User: The site on this target has a tryptophan on a strand, with a loop carrying two neighboring tyrosines nearby. The target is a bacterial ureidoglycolate hydrolase, and the binder is a 71-residue minibinder made mostly of two helices.

Target sequence: MHNVKVEPLTVEAFEPYGDVLTLPTSAGRTYYNDALENLRKEANPSLSLSLREPSPALPLQATMLERHEYSSQTFIPIEAEQYLVVVAPHLPDGGPDVMQARAFLAKGDQGVTYRANTWHHGMTVFGRPACFAVFMWATGGEGDEDFVEVEPFNVLPNQERFTL
Starting binder sequence: GKEEMEEIRERYRRRMQLLEQAFDSLLEYAEENGGGNAEKNKEYIREMMERLMQLIEKNFEQRMKEAEKEQ

What surrounds that tryptophan, and how far can the answers be trusted?

Advisor: It is W137 of the target. Strand residues such as L47, I76, I78 and F135 make much of the site greasy, while the loops add Y31, Y32, N33 and exposed backbone. Both the structures and the outcomes here are computed from models of the two proteins together, not measured. For the starting binder, the model finds no placement on the target that can be trusted, so its contacts are unknown.

User: Take L to F at position 18, in the binder's first helix. What is the expected affinity change?

Advisor: What L18 touches at the start can't be said. The expected change is none to speak of, so the start remains the running best. F18 has no dependable placement either. One plausible reading is that a greasy residue has replaced another greasy residue, leaving the character of the position intact.

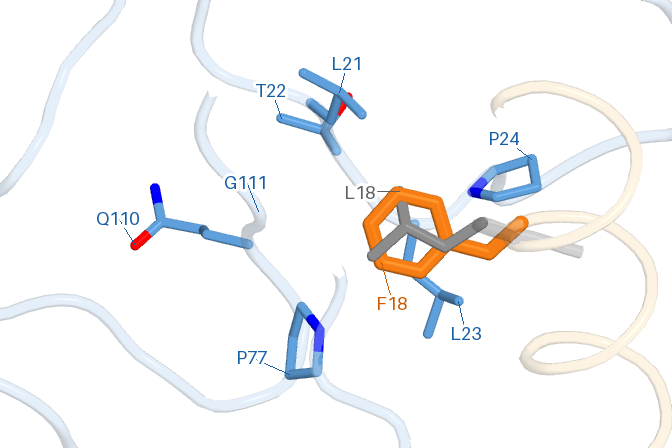
L to F at position 18, with the old side chain gray, the new one orange and target residues including L21, L23, P24 and P77 blue. Only one of the repeated predictions is pictured each time, with dashes for its possible hydrogen bonds; the text goes by what most predictions agree on, which may be fewer bonds.

User: Next, L to M at position 52, in the second helix. Is predicted binding preserved, improved or reduced?

Advisor: The contacts of L52 are likewise unknown. Predicted binding is preserved, and the running best stays as it was. The model doesn't place M52 reliably, but methionine is also greasy and similar in size, which probably explains the small effect.

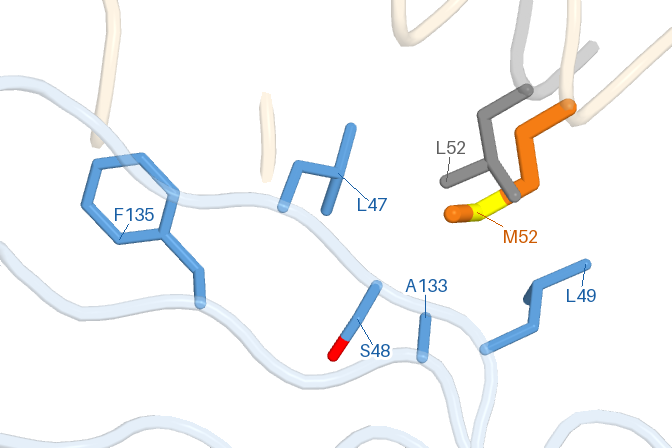
L to M at position 52, drawn with the target's L47, L49, A133 and F135.

User: Now a candidate with two helix 1 mutations: R to Q at position 15 and S to Y at position 25. Which direction does predicted binding move?

Advisor: Neither R15 nor S25 has a known partner yet. Predicted binding moves downward, and the candidate is dropped. Its own placement is uncertain too. The pair removes a positive charge and puts a bulky ring where a small side chain was, and either change could be the costly one.

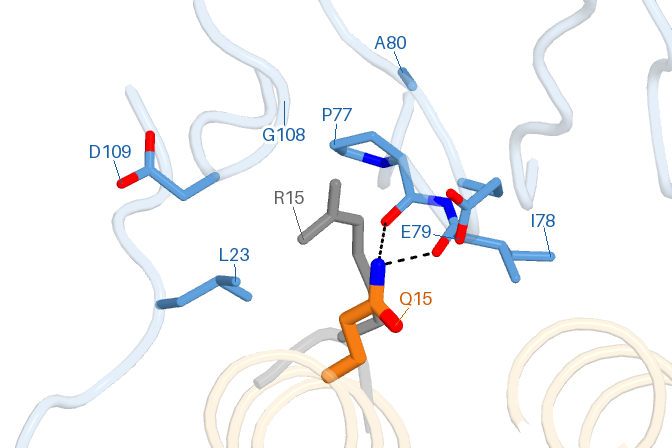
R to Q at position 15, drawn with target residues including L23, P77, I78, E79 and G108.

User: What about three mutations in helix 1: Q to H at position 17, S to T at position 25 and Y to L at position 29? Any predicted benefit?

Advisor: There are still no reliable contacts for the old residues. No benefit is predicted; the trio is a liability, and the running best is unchanged. The new residues can't be placed with any assurance. Y29L does give up an aromatic ring and its hydroxyl, but nothing here separates its effect from the other two.

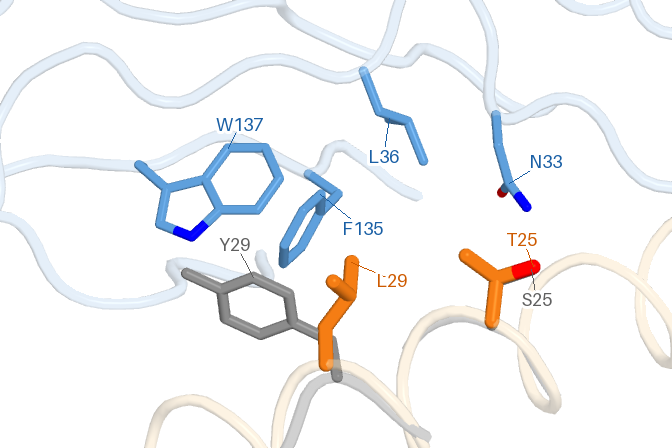
Y to L at position 29 and S to T at position 25, with the old binder laid onto the new pose and the target's N33, L36, F135 and W137 drawn.

User: Another triple: L to P at position 18, M to R at position 48 and R to K at position 63. The last two are in helix 2. What affinity change is expected?

Advisor: None of the three old residues has a contact that can be relied on. A decrease is expected, so nothing is carried forward. The new complex is no clearer. Proline tends to disrupt helices, which makes L18P a natural suspect, though M48R also swaps a greasy residue for a charged one and the three are not tested apart.

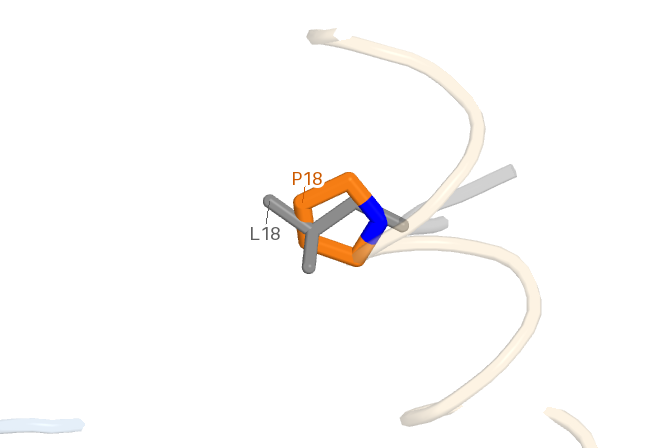
L to P at position 18, with the old binder laid onto the new pose and no target residue close enough to be drawn.

User: Back to position 52, this time L to R alone. Is binding preserved, improved or reduced in the prediction?

Advisor: L52 starts without a known contact, as before. Binding is predicted to be reduced, and the running best stands. R52 has no reliable placement, but the comparison with methionine is useful: a greasy substitute is tolerated here and a charged one is not, which suggests that the position wants to stay greasy.

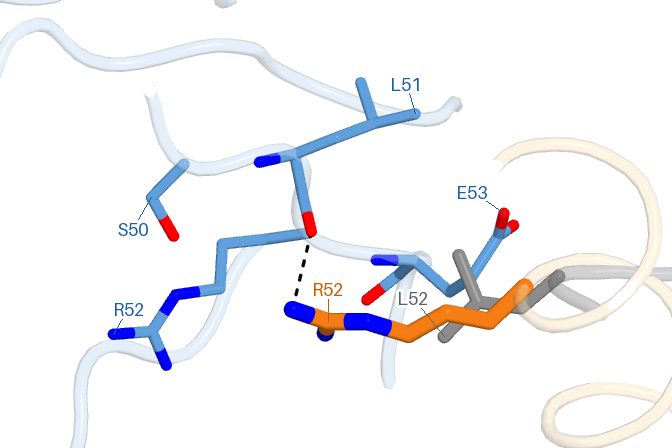
L to R at position 52, with the old binder laid onto the new pose and the target's S50, L51, R52 and E53 drawn.

User: Consider F to Y at position 23, E to G at position 28 and Y to W at position 29, all in helix 1. Which way does predicted binding go?

Advisor: The old contacts at all three positions are unresolved. The prediction goes downward, and the candidate is set aside. Its contacts can't be read either. Glycine loosens helices and offers no side chain to the target, so E28G may contribute, but the blame can't be assigned to one mutation.

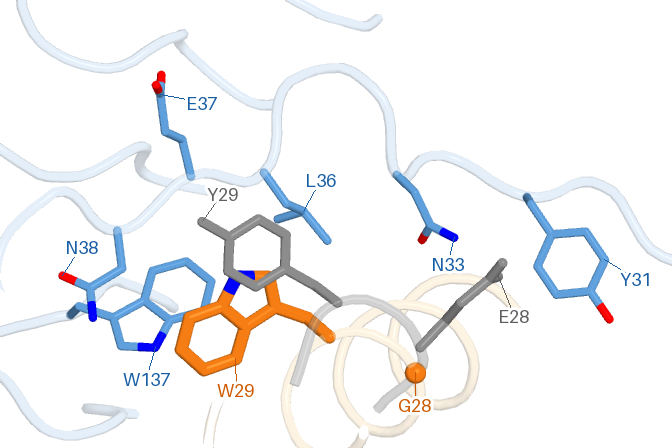
Y to W at position 29 and E to G at position 28, drawn with the target's Y31, N33, L36, E37, N38 and W137.

User: And S to R at position 25 on its own? Is there any predicted binding benefit?

Advisor: S25 still has no established partner. There is no predicted benefit; the mutation is a liability, and the running best is kept. R25 isn't placed reliably. This time the position is isolated, and the likely problem is a long, charged side chain replacing a small, neutral one.

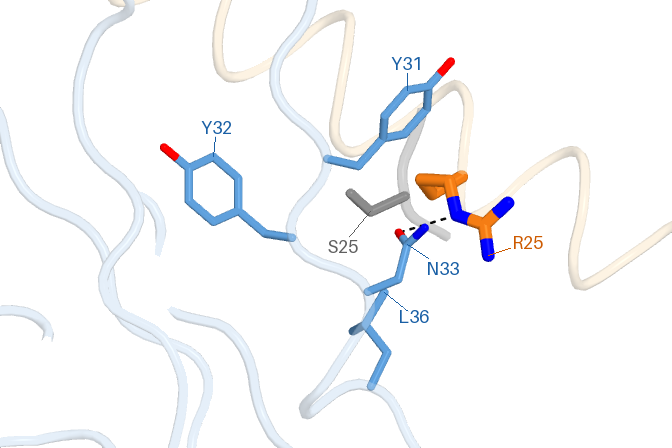
S to R at position 25, drawn with the target's Y31, Y32, N33 and L36.

User: Now E to H at position 28, also alone. What is the expected affinity change?

Advisor: The starting model says nothing dependable about E28. A large increase is expected, and this candidate becomes the running best. The complex now has a placement worth reading: H28 sits against the target's Y31 and N33 and hydrogen-bonds to N33. Histidine combines a flat ring with polar nitrogens, which probably suits a tyrosine beside an asparagine. With no readable contacts for E28, the comparison remains partial.

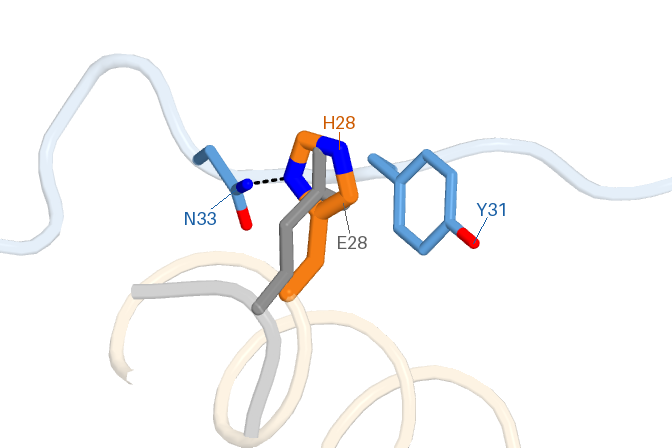
E to H at position 28, drawn with the target's Y31 and N33.

User: With H28 in place, take M to Q at position 48 in helix 2. Is predicted binding preserved, improved or reduced?

Advisor: M48 lies against the target's P45, S46 and L47. Binding is predicted to improve, and Q48 is carried forward. Q48 itself keeps only L47. Nearby, the binder's Y44 gains contact with S46 and a side-chain hydrogen bond to the backbone of L47, while I45 loses P45 and L52 loses L47. The new hydrogen bond may help, but the contacts don't fully account for the gain.

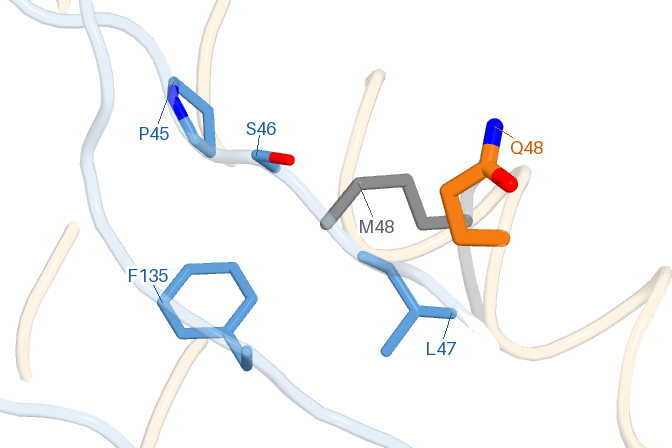
M to Q at position 48, drawn with the target's P45, S46, L47 and F135.

User: Next, a pair: A to V at position 22 in helix 1 and R to K at position 63 in helix 2. Which direction does predicted binding take?

Advisor: A22 touches the target's I76, and R63 forms a salt bridge with the target's E79. The direction is upward, so both mutations join the running best. V22 reaches L21 as well as I76, and K63 keeps the salt bridge. The binder's R11 is no longer close to the target's like-charged R128, though L18 loses I76 and D109. A larger greasy side chain on a greasy strand is a likely help, but the pair is never split, so V22 can't take sole credit.

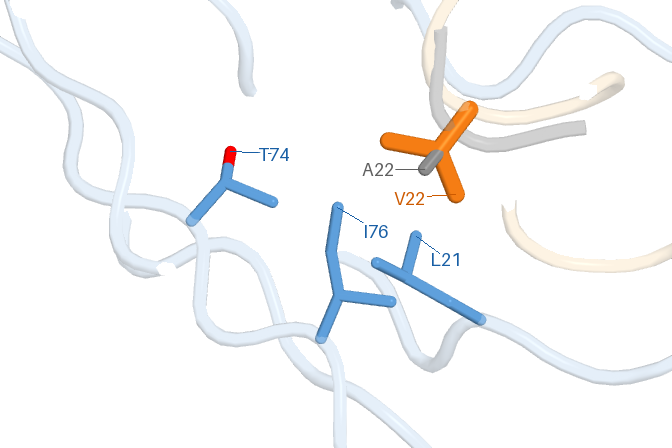
A to V at position 22, drawn with the target's L21, T74 and I76.

User: Now R to Y at position 11, L to K at position 19 and S to A at position 25, all in helix 1. Any predicted benefit?

Advisor: R11 has no lasting contact with the target. L19 rests against I76. S25 touches Y31 and Y32, and its side chain hydrogen-bonds to the backbone of Y32. No benefit is predicted; the trio is a severe liability, and the running best is retained. The model loses its grip on where the binder sits. K19 would bring a charge to greasy I76, and A25 has no hydroxyl for the hydrogen bond. Either could matter, and the candidate doesn't say which matters more.

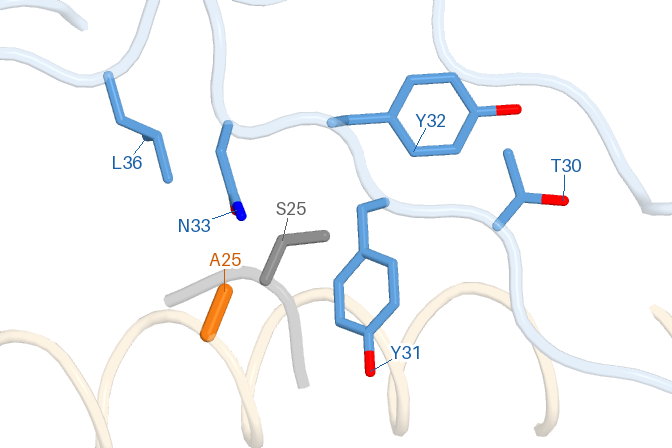
S to A at position 25, drawn with the target's T30, Y31, Y32, N33 and L36.

User: What if S25 becomes I and Y29 becomes W in the same candidate? What affinity change is expected?

Advisor: S25 has the contacts just described. Y29 lies against the target's L36, E37 and W137, and its side chain hydrogen-bonds to the backbone of N38. A large decrease is expected, leaving the running best in place. No trustworthy placement survives. Isoleucine can't replace the serine's side-chain hydrogen bond, which may be part of the cost, but the share due to Y29W is unknown.

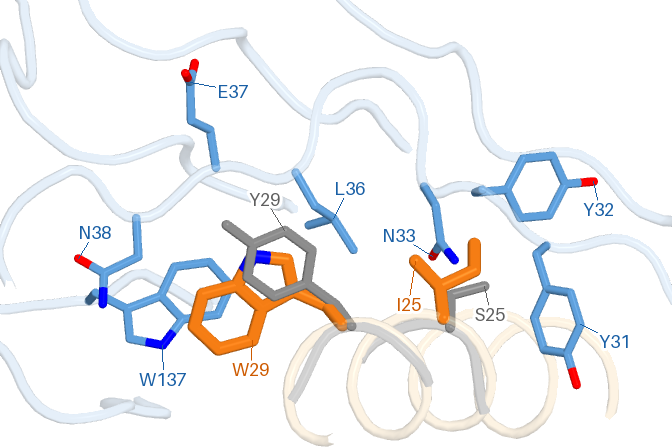
Y to W at position 29 and S to I at position 25, with the variant laid onto the earlier design's pose and target residues including Y31, Y32, L36 and W137 drawn.

User: Position 29 again, now Y to E, together with R to N at position 11 and N to D at position 41, near the start of helix 2. Is predicted binding preserved, improved or reduced?

Advisor: Y29 has the contacts given above, R11 has no steady one, and N41 touches the target's P45. Binding is predicted to improve, and all three mutations are carried forward. E29 keeps L36 and W137 but gives up E37 and the hydrogen bond to N38. N11 makes only slight contact with L23, and D41 still touches P45. Elsewhere, the binder's R14 gains side-chain hydrogen bonds to the backbone of L23 and P24. R15 picks up L23 but loses its contacts with I78 and its salt bridge with E79. This is a trade, and the contacts don't show which mutation drives the gain.

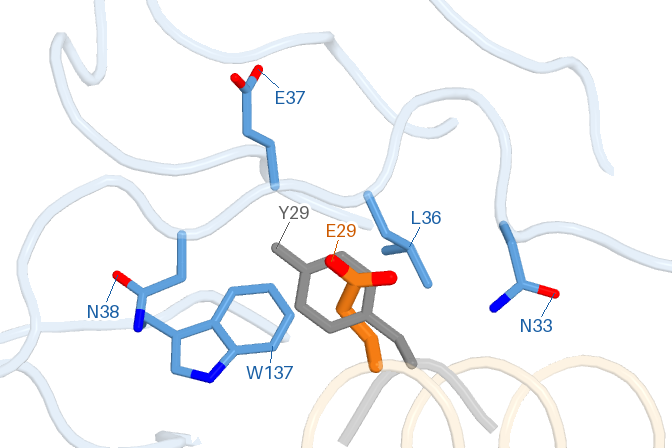
Y to E at position 29, drawn with the target's N33, L36, E37, N38 and W137.

User: Now the binder's own N33, at the end of helix 1. If it becomes F, which direction does predicted binding move?

Advisor: The binder's N33 makes only slight contact with the target's N38. Predicted binding goes nowhere; it stays flat, and the mutation is not adopted. Yet F33 lies against the target's L36, E37, N38 and W137. S25 also gains contact with the target's N33, and E29 gains a hydrogen bond to it, but E29 loses W137. The new ring may partly replace a contact that E29 already supplies.

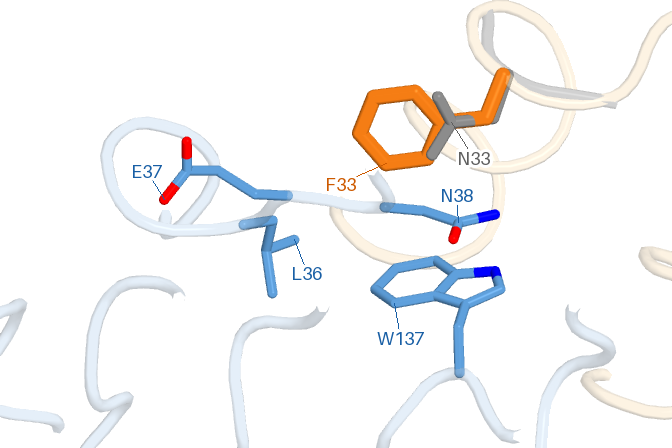
N to F at position 33, drawn with the target's L36, E37, N38 and W137.

User: Try R to V at position 15 in helix 1 with I to V at position 45 in helix 2. Is there any predicted binding benefit?

Advisor: R15 now touches the target's L23, and its side chain hydrogen-bonds to the backbone of P77 and G108. I45 rests against P45 and F135. No benefit is predicted; the pair is a severe liability, and the running best holds. The new complex has no reliable placement. Valine has no polar group to replace arginine's hydrogen bonds, which makes R15V the likelier culprit, though I45V is not tested separately.

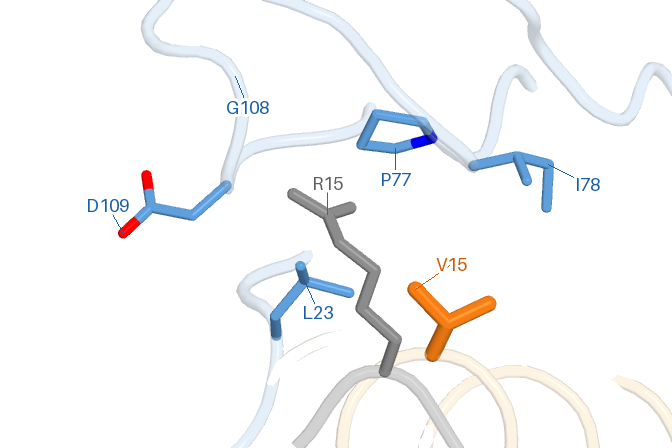
R to V at position 15, drawn with the target's L23, P77, I78, G108 and D109.

User: Return to position 18, with L to Y alone. What is the expected affinity change?

Advisor: L18 sits against the target's L23, Y32 and P77. A large decrease is expected, so L18 stays. Oddly, Y18 makes more contacts: it touches L21, T22, L23, P24, I76 and P77, and its side chain hydrogen-bonds to the backbone of L21 and G111. Around it, R14 loses its hydrogen bond to L23, L19 loses I76, and Q21 exchanges a hydrogen bond to the backbone of G28 for one to T30. L52 gains I78. These contacts don't explain so large a drop; they do show that more contact need not mean better predicted binding.

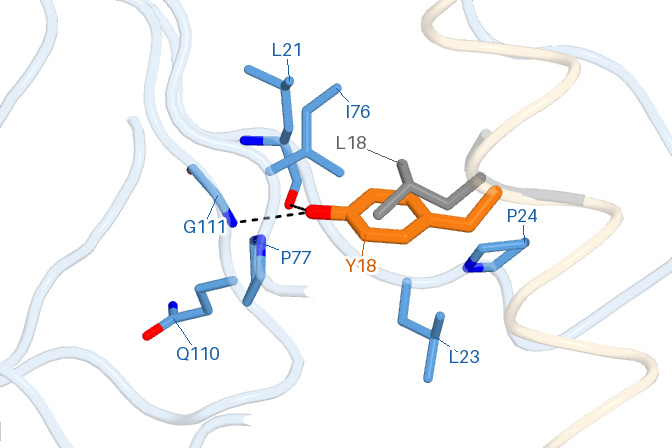
L to Y at position 18, drawn with target residues including L21, L23, P24, I76, P77 and G111.

User: Then Q to I at position 21, H to D at position 28 and E to Y at position 29, all in helix 1. Is binding preserved, improved or reduced in the prediction?

Advisor: Q21 hydrogen-bonds through its side chain to the backbone of G28 and touches T30 and Y32. H28 now only grazes the target's N33, and E29 lies against L36 and W137. Predicted binding is preserved, and the running best is unchanged. I21 contacts P24 and Y32. D28 touches Y31 and hydrogen-bonds to N33. Y29 contacts L36, E37 and W137 and regains the hydrogen bond to the backbone of N38. R14 gains a salt bridge with D109 but loses its hydrogen bonds to L23 and P24. Gains and losses may roughly cancel.

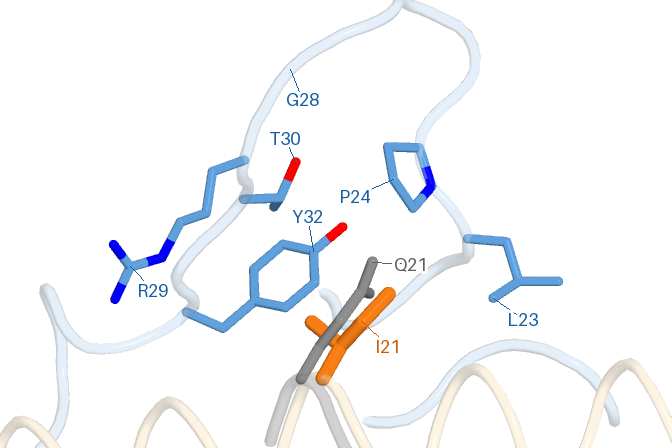
Q to I at position 21, drawn with the target's L23, P24, G28, R29, T30 and Y32.

User: Which design is the overall best, then?

Advisor: It is the running best that gained N11, E29 and D41, which also carries V22, H28, Q48 and K63. It is predicted to bind far better than the start, and its modeled placement is one the model trusts. Whether it really binds is unknown.

Final binder sequence: GKEEMEEIRENYRRRMQLLEQVFDSLLHEAEENGGGNAEKDKEYIREQMERLMQLIEKNFEQKMKEAEKEQ

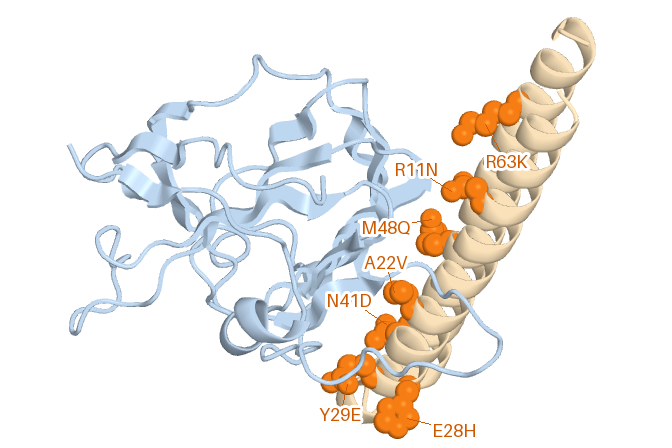
The whole final complex, with the target pale blue, the binder pale orange and the side chains that differ from the start as orange spheres.

User: What does this target want from a binder?

Advisor: The predictions favor a greasy core with polar residues around it. In helix 1, L18, L19, V22, F23 and L26 face a surface that includes L23, I76, L47 and F135. In helix 2, I45, L52, L55 and I56 cover P45, L47, I78 and neighboring residues. Position 52 accepts methionine but not arginine. Position 18 tolerates phenylalanine in the starting design, but tyrosine is costly in the later one.

Around that core, the predictions favor side chains that can hydrogen-bond to the loops' exposed backbone. R14 reaches L23 and P24, R15 reaches P77 and G108, Q17 reaches S26, and Y44 reaches L47. Arginine looks valuable at position 15, since both candidates that replace it do worse, though each carries a second mutation. Charge also has its place: D24 pairs with the target's R29, and K63 with E79.

Position 25 favors a small serine. Arginine alone hurts there, and every other replacement tried also falls, though always in company. Position 28 favors a polar side chain: histidine brings the large gain, and aspartate is tolerated within a triple. Position 29 is less settled, because glutamate and tyrosine both appear in good candidates while leucine and tryptophan appear only in poor ones.

What the predictions advise against is charge in the greasy core, bulk at position 25, a helix breaker such as proline in the middle of helix 1, and choosing a mutation only because it adds contacts.